The target is a polyketide cyclase from Neisseriales, or possibly one domain of it: MQFEHIVLVNDPRVDSAPLTVAQLWRGLMRRAEDPMLFMEQLEGARVTERGQDWFRRELDFGHFTVADTVHVVHEKSLRFDTEASESHPGGSLTVAIETPAPGVLCVRFSYQTGLPEQPGQEGGDASDSYFVPWVKSAYRDTDVDAIRQIRALAAAGELG

The starting design is a helical minibinder of 83 residues: KKFTKKEKKKALKKLKKLLKKLKKAGVKDKKLAFEAIKNSFESGMVSLEIALTLMKIFKANPEGYYELLQEIYEKNKKIAEAQ

The predicted pose of the binder on its target:
Amino acid sequence: MQFEHIVLVNDPRVDSAPLTVAQLWRGLMRRAEDPMLFMEQLEGARVTERGQDWFRRELDFGHFTVADTVHVVHEKSLRFDTEASESHPGGSLTVAIETPAPGVLCVRFSYQTGLPEQPGQEGGDASDSYFVPWVKSAYRDTDVDAIRQIRALAAAGELG
Amino acid sequence: KKFTKKEKKKALKKLKKLLKKLKKAGVKDKKLAFEAIKNSFESGMVSLEIALTLMKIFKANPEGYYELLQEIYEKNKKIAEAQ
């Protein structure tokens, strides 16, 4: 299943203290590099390997462990590629900063998952197809909350 | 690892109890919520993908998480009754 959505970060009609691209980027990077500060469900997280424009993570959810590779394009995008394993078919999330107009700042979240698009559709666990509408809504709510947390860090002076 | 019919029924009863405890605790109890995810995943009620998704939902929207857990319970209750 592929899907995407956009979260508005700055709206010039309502925001009196807009985030800069640099502040948003630092928030996104901090969330990617130190997810324990953002994700209560994690029992552990570590960066296992690092290159110039990528790093690998191991995320411990207590019930299972997920490994991914984070590909970085500075102040533009992060792509999280989840490894296929015995327990996970793999997938990706791209988080891209967009400035579609002056004073407008958005983040596009683009998902590639193994979930079926519709009930009974091939390419996923058939029992999972029942939950697809809720999963899409939940991903949106999760990403909106992530941006809200980043704005809160900026308001607290933690993103410069 | 596959659960027998008896083990799945036990896991379904455990999920019902966890849902009651969550409602009393205000649905934000992380320990109870994650125990419910573990029970649902290990018993085969949800795939790993859905289990990971539930953990993300709980952080952003505990009320939506609770509603989704109720849907998981009801779906699996119907499956068990059809057997």

The site on the target is rich in aromatic and other nonpolar side chains. A helical stretch supplies Phe131, Trp134, Val135 and Tyr139, along with the acidic Asp128. Loops contribute Met39 through Leu42, Phe61, His63, Phe64, His88, Pro89 and Leu115, and strands add Val66 and Thr82.

All structures and binding effects here are computational predictions, with no experiment behind them. Each trial applies one or more swaps to the incumbent, the best design so far. The first incumbent is the starting design, which has no reliably modelled position on the target.

## Trial 1: positions 34, 61 and 75

With tyrosine in place of Phe34, histidine in place of Asn61 and aspartate in place of Lys75, predicted binding is weaker. The swaps add a hydroxyl in the binder's second helix, put a ring in a loop and reverse a charge in its fourth helix. Neither design docks convincingly, so contacts cannot explain the difference.

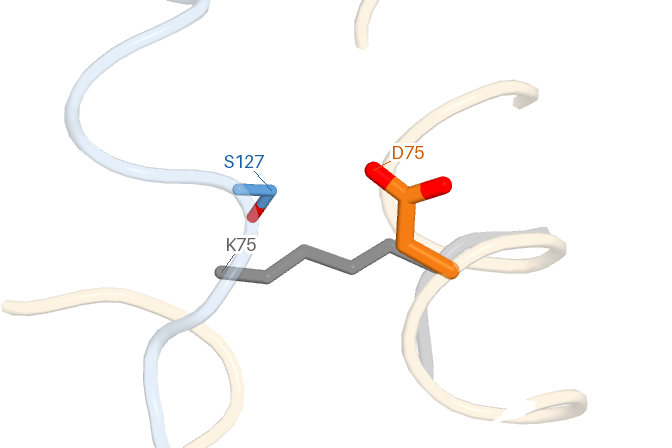
Aspartate (orange) in place of Lys75 (gray) beside target Ser127 (blue), with the old binder laid onto the new pose. Here and below, any dashes link polar atoms that lie close in one sampled model; the discussion ignores those that don't recur across predictions.

## Trial 2: position 49

Alanine in place of Glu49 weakens predicted binding. This removes a negative charge from the binder's third helix and leaves only a methyl group. The placement stays uncertain, so losing the acid is apparently not enough to produce an interface.

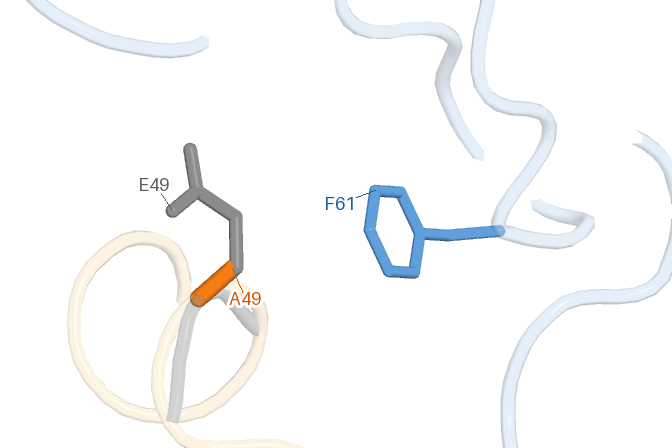
Alanine in place of Glu49 near target Phe61, with the old binder superimposed on the new pose.

## Trial 3: positions 49, 61 and 75

Threonine in place of Glu49, arginine in place of Asn61 and serine in place of Lys75 together give weaker predicted binding. Threonine and serine tend to favor helices less than the residues they replace. That could contribute, but there are no dependable contacts to interpret.

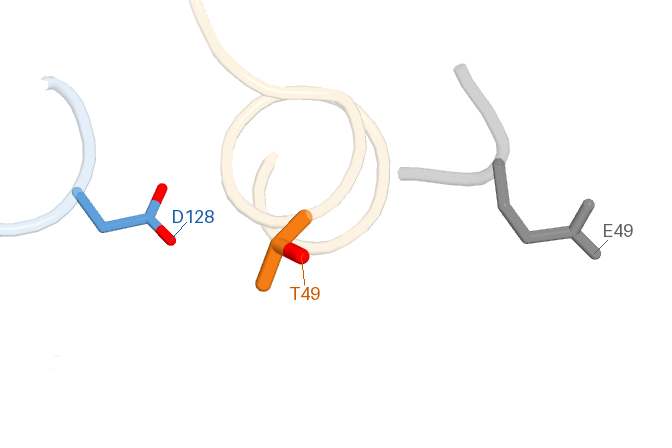
Threonine in place of Glu49 near target Asp128, with the old binder laid onto the new pose.

## Trial 4: positions 47, 59 and 75

Here the binder has tyrosine in place of Ser47, alanine in place of Lys59 and asparagine in place of Lys75, and predicted binding weakens. It gains a large ring in the loop before its third helix and loses two positive charges. Its docking remains unresolved, and no single swap can be blamed.

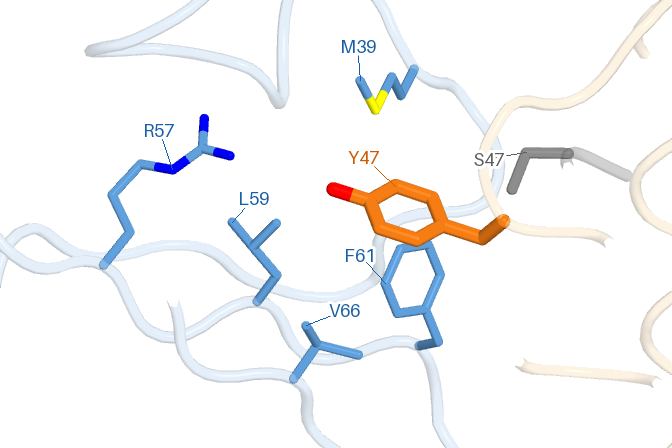
Tyrosine in place of Ser47 with target Met39, Arg57, Leu59, Phe61 and Val66, the old binder overlaid on the new pose.

## Trial 5: position 71

With isoleucine in place of Glu71, predicted binding is weaker. A branched nonpolar side chain on the fourth helix might seem suited to so greasy a site, but it does not settle the binder there.

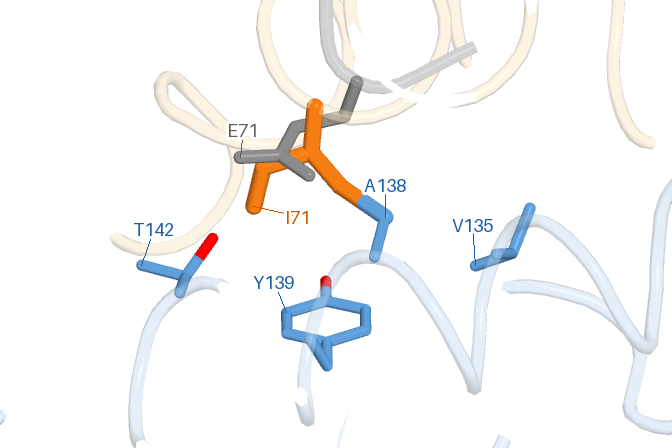
Isoleucine in place of Glu71 with target Val135, Ala138, Tyr139 and Thr142, the old binder overlaid on the new pose.

## Trial 6: position 50

Asparagine in place of Ile50 makes predicted binding weaker. A polar amide on the third helix offers less nonpolar surface and less helix stability, although without a trustworthy pose either reason is a guess. The starting design is still the incumbent.

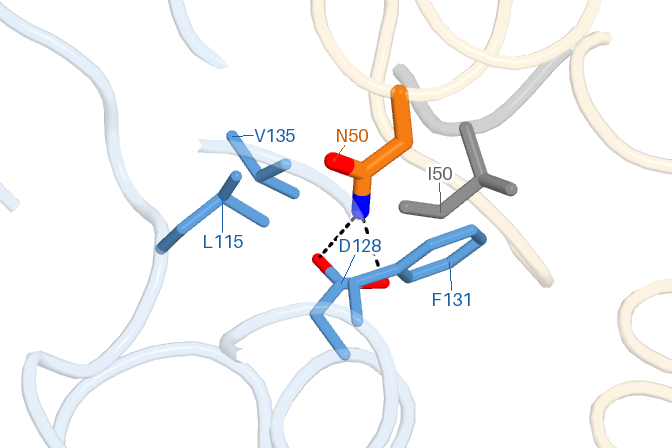
Asparagine in place of Ile50, with target Leu115, Asp128, Phe131 and Val135.

## Trial 7: positions 49, 59 and 71

With histidine in place of Glu49, methionine in place of Lys59 and lysine in place of Glu71, predicted binding is far stronger. All three are carried into the new incumbent.

The binder now has a well-defined pose. On its third helix, His49 lies against target Pro89, Gly114 and Leu115, and Met59 meets target Phe61. On its fourth helix, Lys71 rests on target Trp134. The chemistry is plausible: a flat ring covers loop residues, a flexible nonpolar chain meets an aromatic, and lysine's long stem can lie along an indole. This trial alone cannot divide the credit.

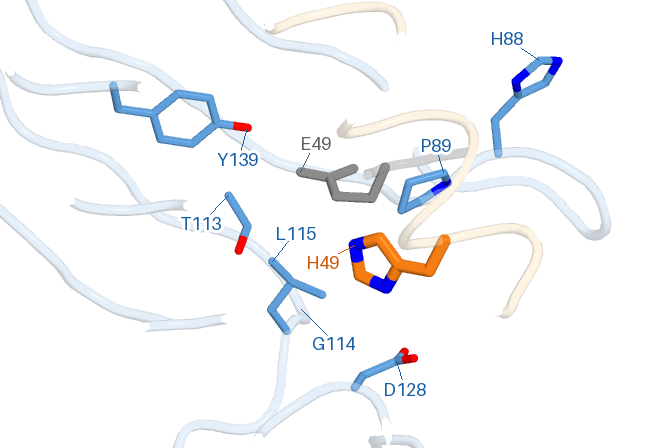
Histidine in place of Glu49, with target His88, Pro89, Thr113, Gly114, Leu115, Asp128 and Tyr139.

## Trial 8: positions 4, 58 and 68

Predicted binding is far weaker with serine in place of Thr4, arginine in place of Phe58 and lysine in place of Leu68. The defined pose disappears.

In the incumbent, Thr4 has no consistent contact, while Phe58 leans on target Gln41 and Leu68 covers target Phe131, Trp134 and Val135. Putting charges at those two nonpolar positions is the likely cost, though the swaps are not tested separately.

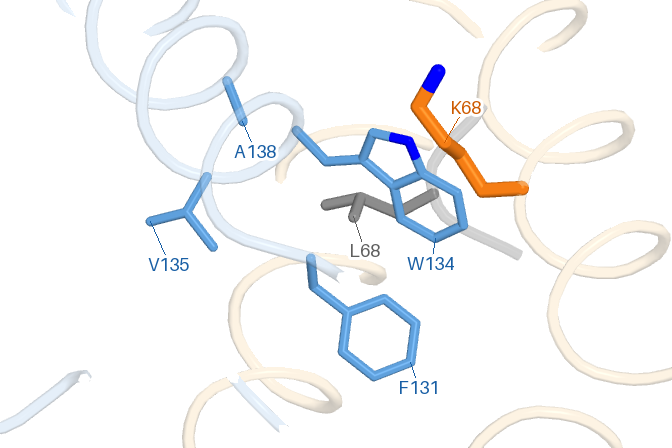
Lysine in place of Leu68, with target Phe131, Trp134, Val135 and Ala138.

## Trial 9: position 49

Glutamate in place of His49, a return to the starting residue, leaves predicted binding much weaker. The binder no longer docks reliably, even with its Met59 and Lys71 retained.

This isolates the histidine's importance. Its ring probably fits against target Pro89, Gly114 and Leu115 in a way a carboxylate cannot, and nearby target Asp128 may also repel the acid. The earlier alanine result suggests that charge is only part of the story.

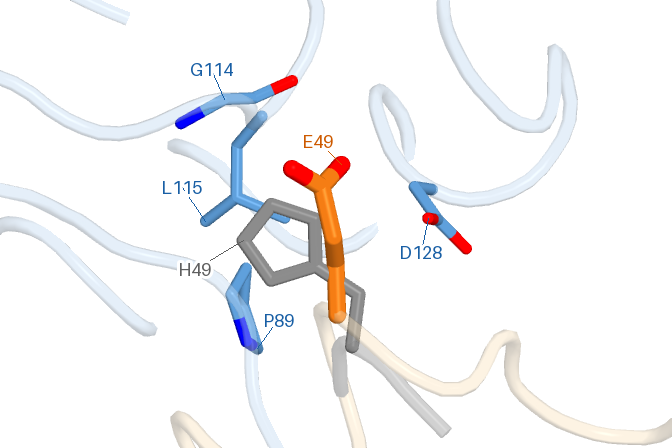
Glutamate in place of His49, with target Pro89, Gly114, Leu115 and Asp128.

## Trial 10: position 71

Serine in place of Lys71 sharply weakens predicted binding. The lysine lies against target Trp134, whereas the serine variant has no dependable pose.

Serine is probably too short to cover that ring. Since neither glutamate nor isoleucine gave the starting design a pose, lysine's combination of reach and positive charge may be what matters, though those comparisons involve a different background.

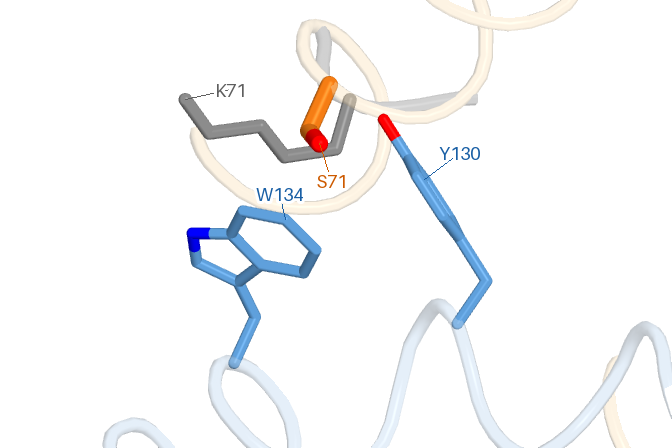
Serine in place of Lys71 with target Tyr130 and Trp134, the variant laid onto the earlier design's pose.

## Trial 11: positions 48 and 50

Glutamate in place of Leu48 and leucine in place of Ile50 strengthen predicted binding. This variant becomes the incumbent.

Binder position 48 shifts its contact from target Ser87 to Pro89. Binder Leu50 keeps the isoleucine's contacts with target Asp128 and Phe131 and also reaches Leu115, while binder Leu68 loses touch with target Trp134. Leucine branches farther from the backbone and suits a helix better, which may help, but the gain belongs to the pair of swaps.

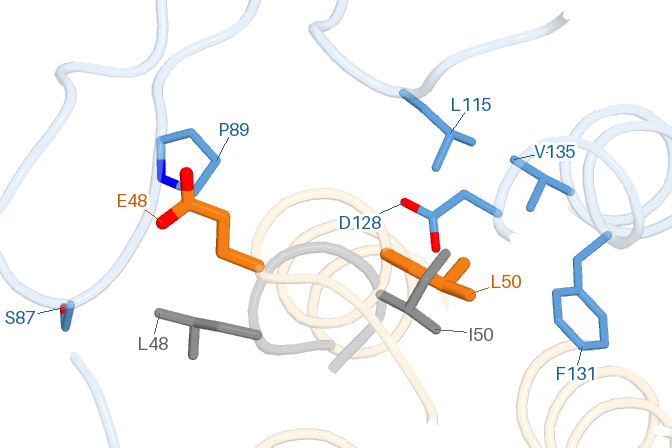
Leucine in place of Ile50 and glutamate in place of Leu48, with target Ser87, Pro89, Leu115, Asp128, Phe131 and Val135.

## Trial 12: position 52

With phenylalanine in place of Leu52, predicted binding is stronger, and the swap is kept in the incumbent.

On the binder's third helix, the leucine touches target His88 and Pro89. The ring retains these and extends to target Phe64, Val66 and Thr82, apparently filling a hollow that leucine leaves partly empty.

Neighbors adjust too. Binder Met55 and Lys56 now meet target Phe61, and that lysine switches its hydrogen bond from target Thr82 to Tyr139. Binder Glu48 eases off target Pro89, and the salt bridge from binder Lys28 to target Glu40 is lost, seemingly an affordable price for the added packing.

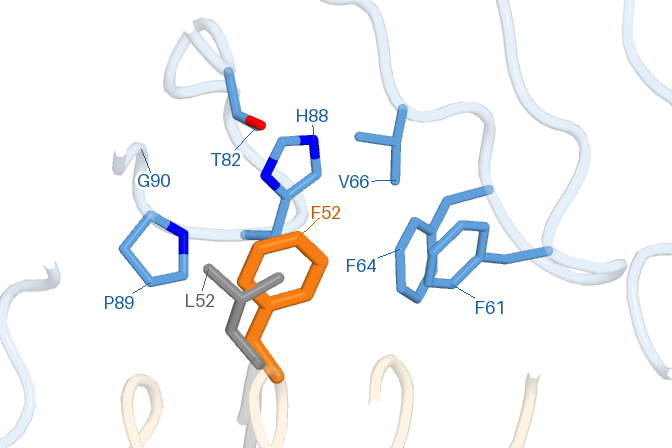
Phenylalanine in place of Leu52, with target Phe61, Phe64, Val66, Thr82, His88, Pro89 and Gly90.

## Trial 13: positions 34, 52 and 68

Tryptophan in place of Phe34, valine in place of Phe52 and asparagine in place of Leu68 make predicted binding far weaker.

Binder Val52 reaches only target Phe64 and His88, and binder Lys56 loses its hydrogen bond to target Tyr139. Binder Asn68 gives up target Phe131 and Val135 for contact with Trp134, including a hydrogen bond to its backbone. Binder Trp34 stays on target His63 and adds a hydrogen bond there. The new polar contacts apparently fail to repay the lost nonpolar packing, although individual costs are unresolved.

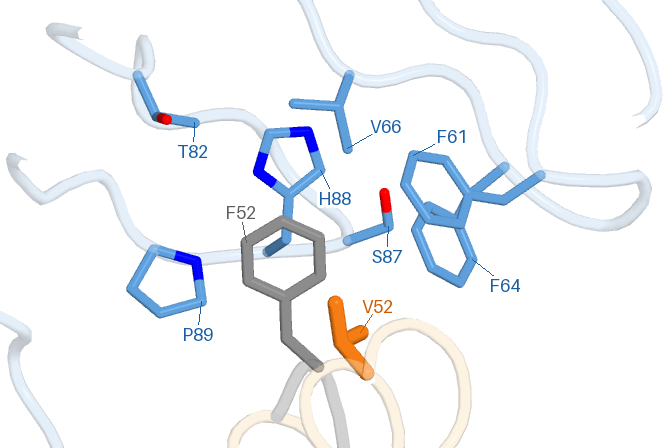
Valine in place of Phe52, with target Phe61, Phe64, Val66, Thr82, Ser87, His88 and Pro89.

## Trial 14: position 59

Predicted binding becomes much weaker with arginine in place of Met59.

In the current incumbent, this methionine near the end of the third helix nestles among target Met39, Gln41, Leu42 and Phe61. Its backbone also hydrogen-bonds to the backbone of target Glu40 and Gln41. Arginine keeps only the Met39 and Phe61 contacts, and farther away binder Lys8 loses its salt bridge to target Asp125.

The pocket seems to want an uncharged side chain that lets the backbones approach. Regaining the salt bridge between binder Lys28 and target Glu40 does not compensate.

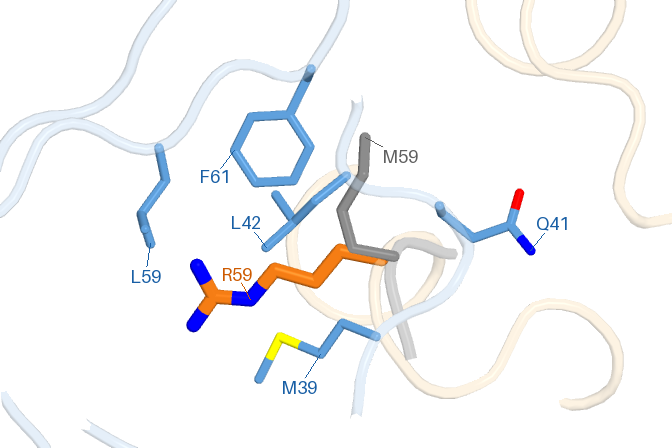
Arginine in place of Met59, with target Met39, Gln41, Leu42, Leu59 and Phe61.

## Trial 15: positions 34, 52 and 56

With leucine in place of Phe34, tyrosine in place of Phe52 and aspartate in place of Lys56, predicted binding is weaker.

Binder Tyr52 hydrogen-bonds to the backbone of target Glu86 and lies on Ser87, His88 and Pro89, leaving Phe64, Val66 and Thr82. Its hydroxyl may draw it out of the hollow. The short binder Asp56 bonds to target His88 but gives up Phe61 and Tyr139. Binder Leu34 keeps target His63 and adds Phe64. The changes at 52 and 56 look the likelier causes, but neither is isolated.

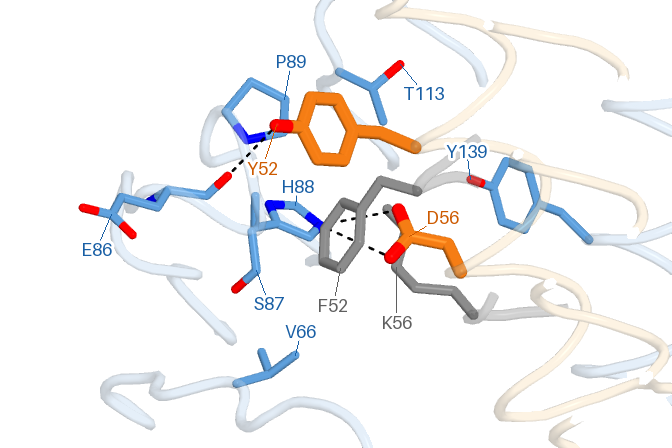
Tyrosine in place of Phe52 and aspartate in place of Lys56, with target Val66, Glu86, Ser87, His88, Pro89, Thr113 and Tyr139.

## Trial 16: positions 34, 44 and 48

Tyrosine in place of Phe34, asparagine in place of Gly44 and leucine in place of Glu48 leave predicted binding essentially unchanged. The incumbent stays.

Binder Tyr34 still rests on target His63, and binder Leu48 firms up a marginal contact with target Pro89. Where the binder's loop glycine only grazes the target, Asn44 touches target Gly124 and hydrogen-bonds to Asp125. However, binder Ser47 loses its backbone hydrogen bond to target Asp128. These changes may offset one another, or simply matter little.

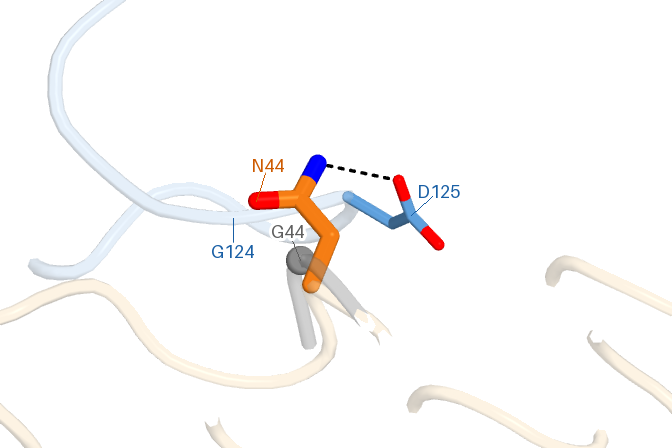
Asparagine in place of Gly44, with target Gly124 and Asp125.

## The resulting design

The best design overall comes from trial 12: KKFTKKEKKKALKKLKKLLKKLKKAGVKDKKLAFEAIKNSFESGMVSEHLAFTLMKIFMANPEGYYELLQKIYEKNKKIAEAQ

It carries Glu48, His49, Leu50, Phe52, Met59 and Lys71. Its modelled interface is well defined, and predicted binding is far stronger than at the start.

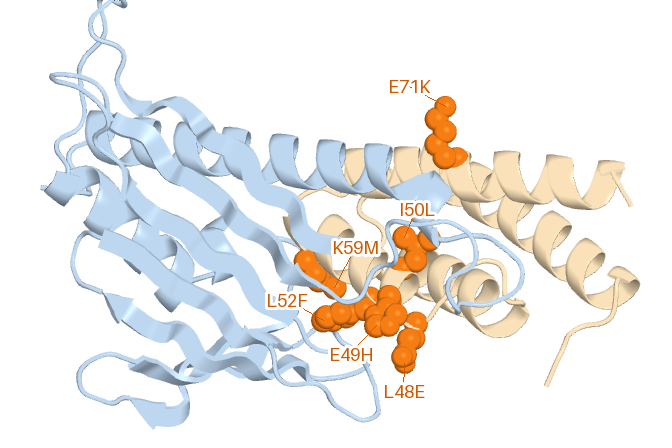
The whole final complex, with the target pale blue, the binder pale orange and side chains that differ from the start as orange spheres.

## What this target wants

The predictions favor a binder whose third helix carries most of the interface. The best-supported choices there are histidine at 49 against target Pro89 and Leu115, phenylalanine at 52 reaching target Phe64 and Val66, and methionine at 59 between target Met39, Leu42 and Phe61. On the fourth helix, they favor lysine at 71 against target Phe131 and Trp134.

Evidence from combined swaps also points to leucine at binder positions 50 and 68, both on target Phe131, and a lysine at 56 that reaches target Tyr139. Binder positions 34, 44 and 48 appear more tolerant.

The single swaps to avoid are glutamate at 49, arginine at 59 and serine at 71. Less certainly, the predictions disfavor a smaller or hydroxyl-bearing residue at 52, a charge at 58 and a polar residue at 68. Across these models, new hydrogen bonds and salt bridges do not make up for lost packing on the target's nonpolar surface.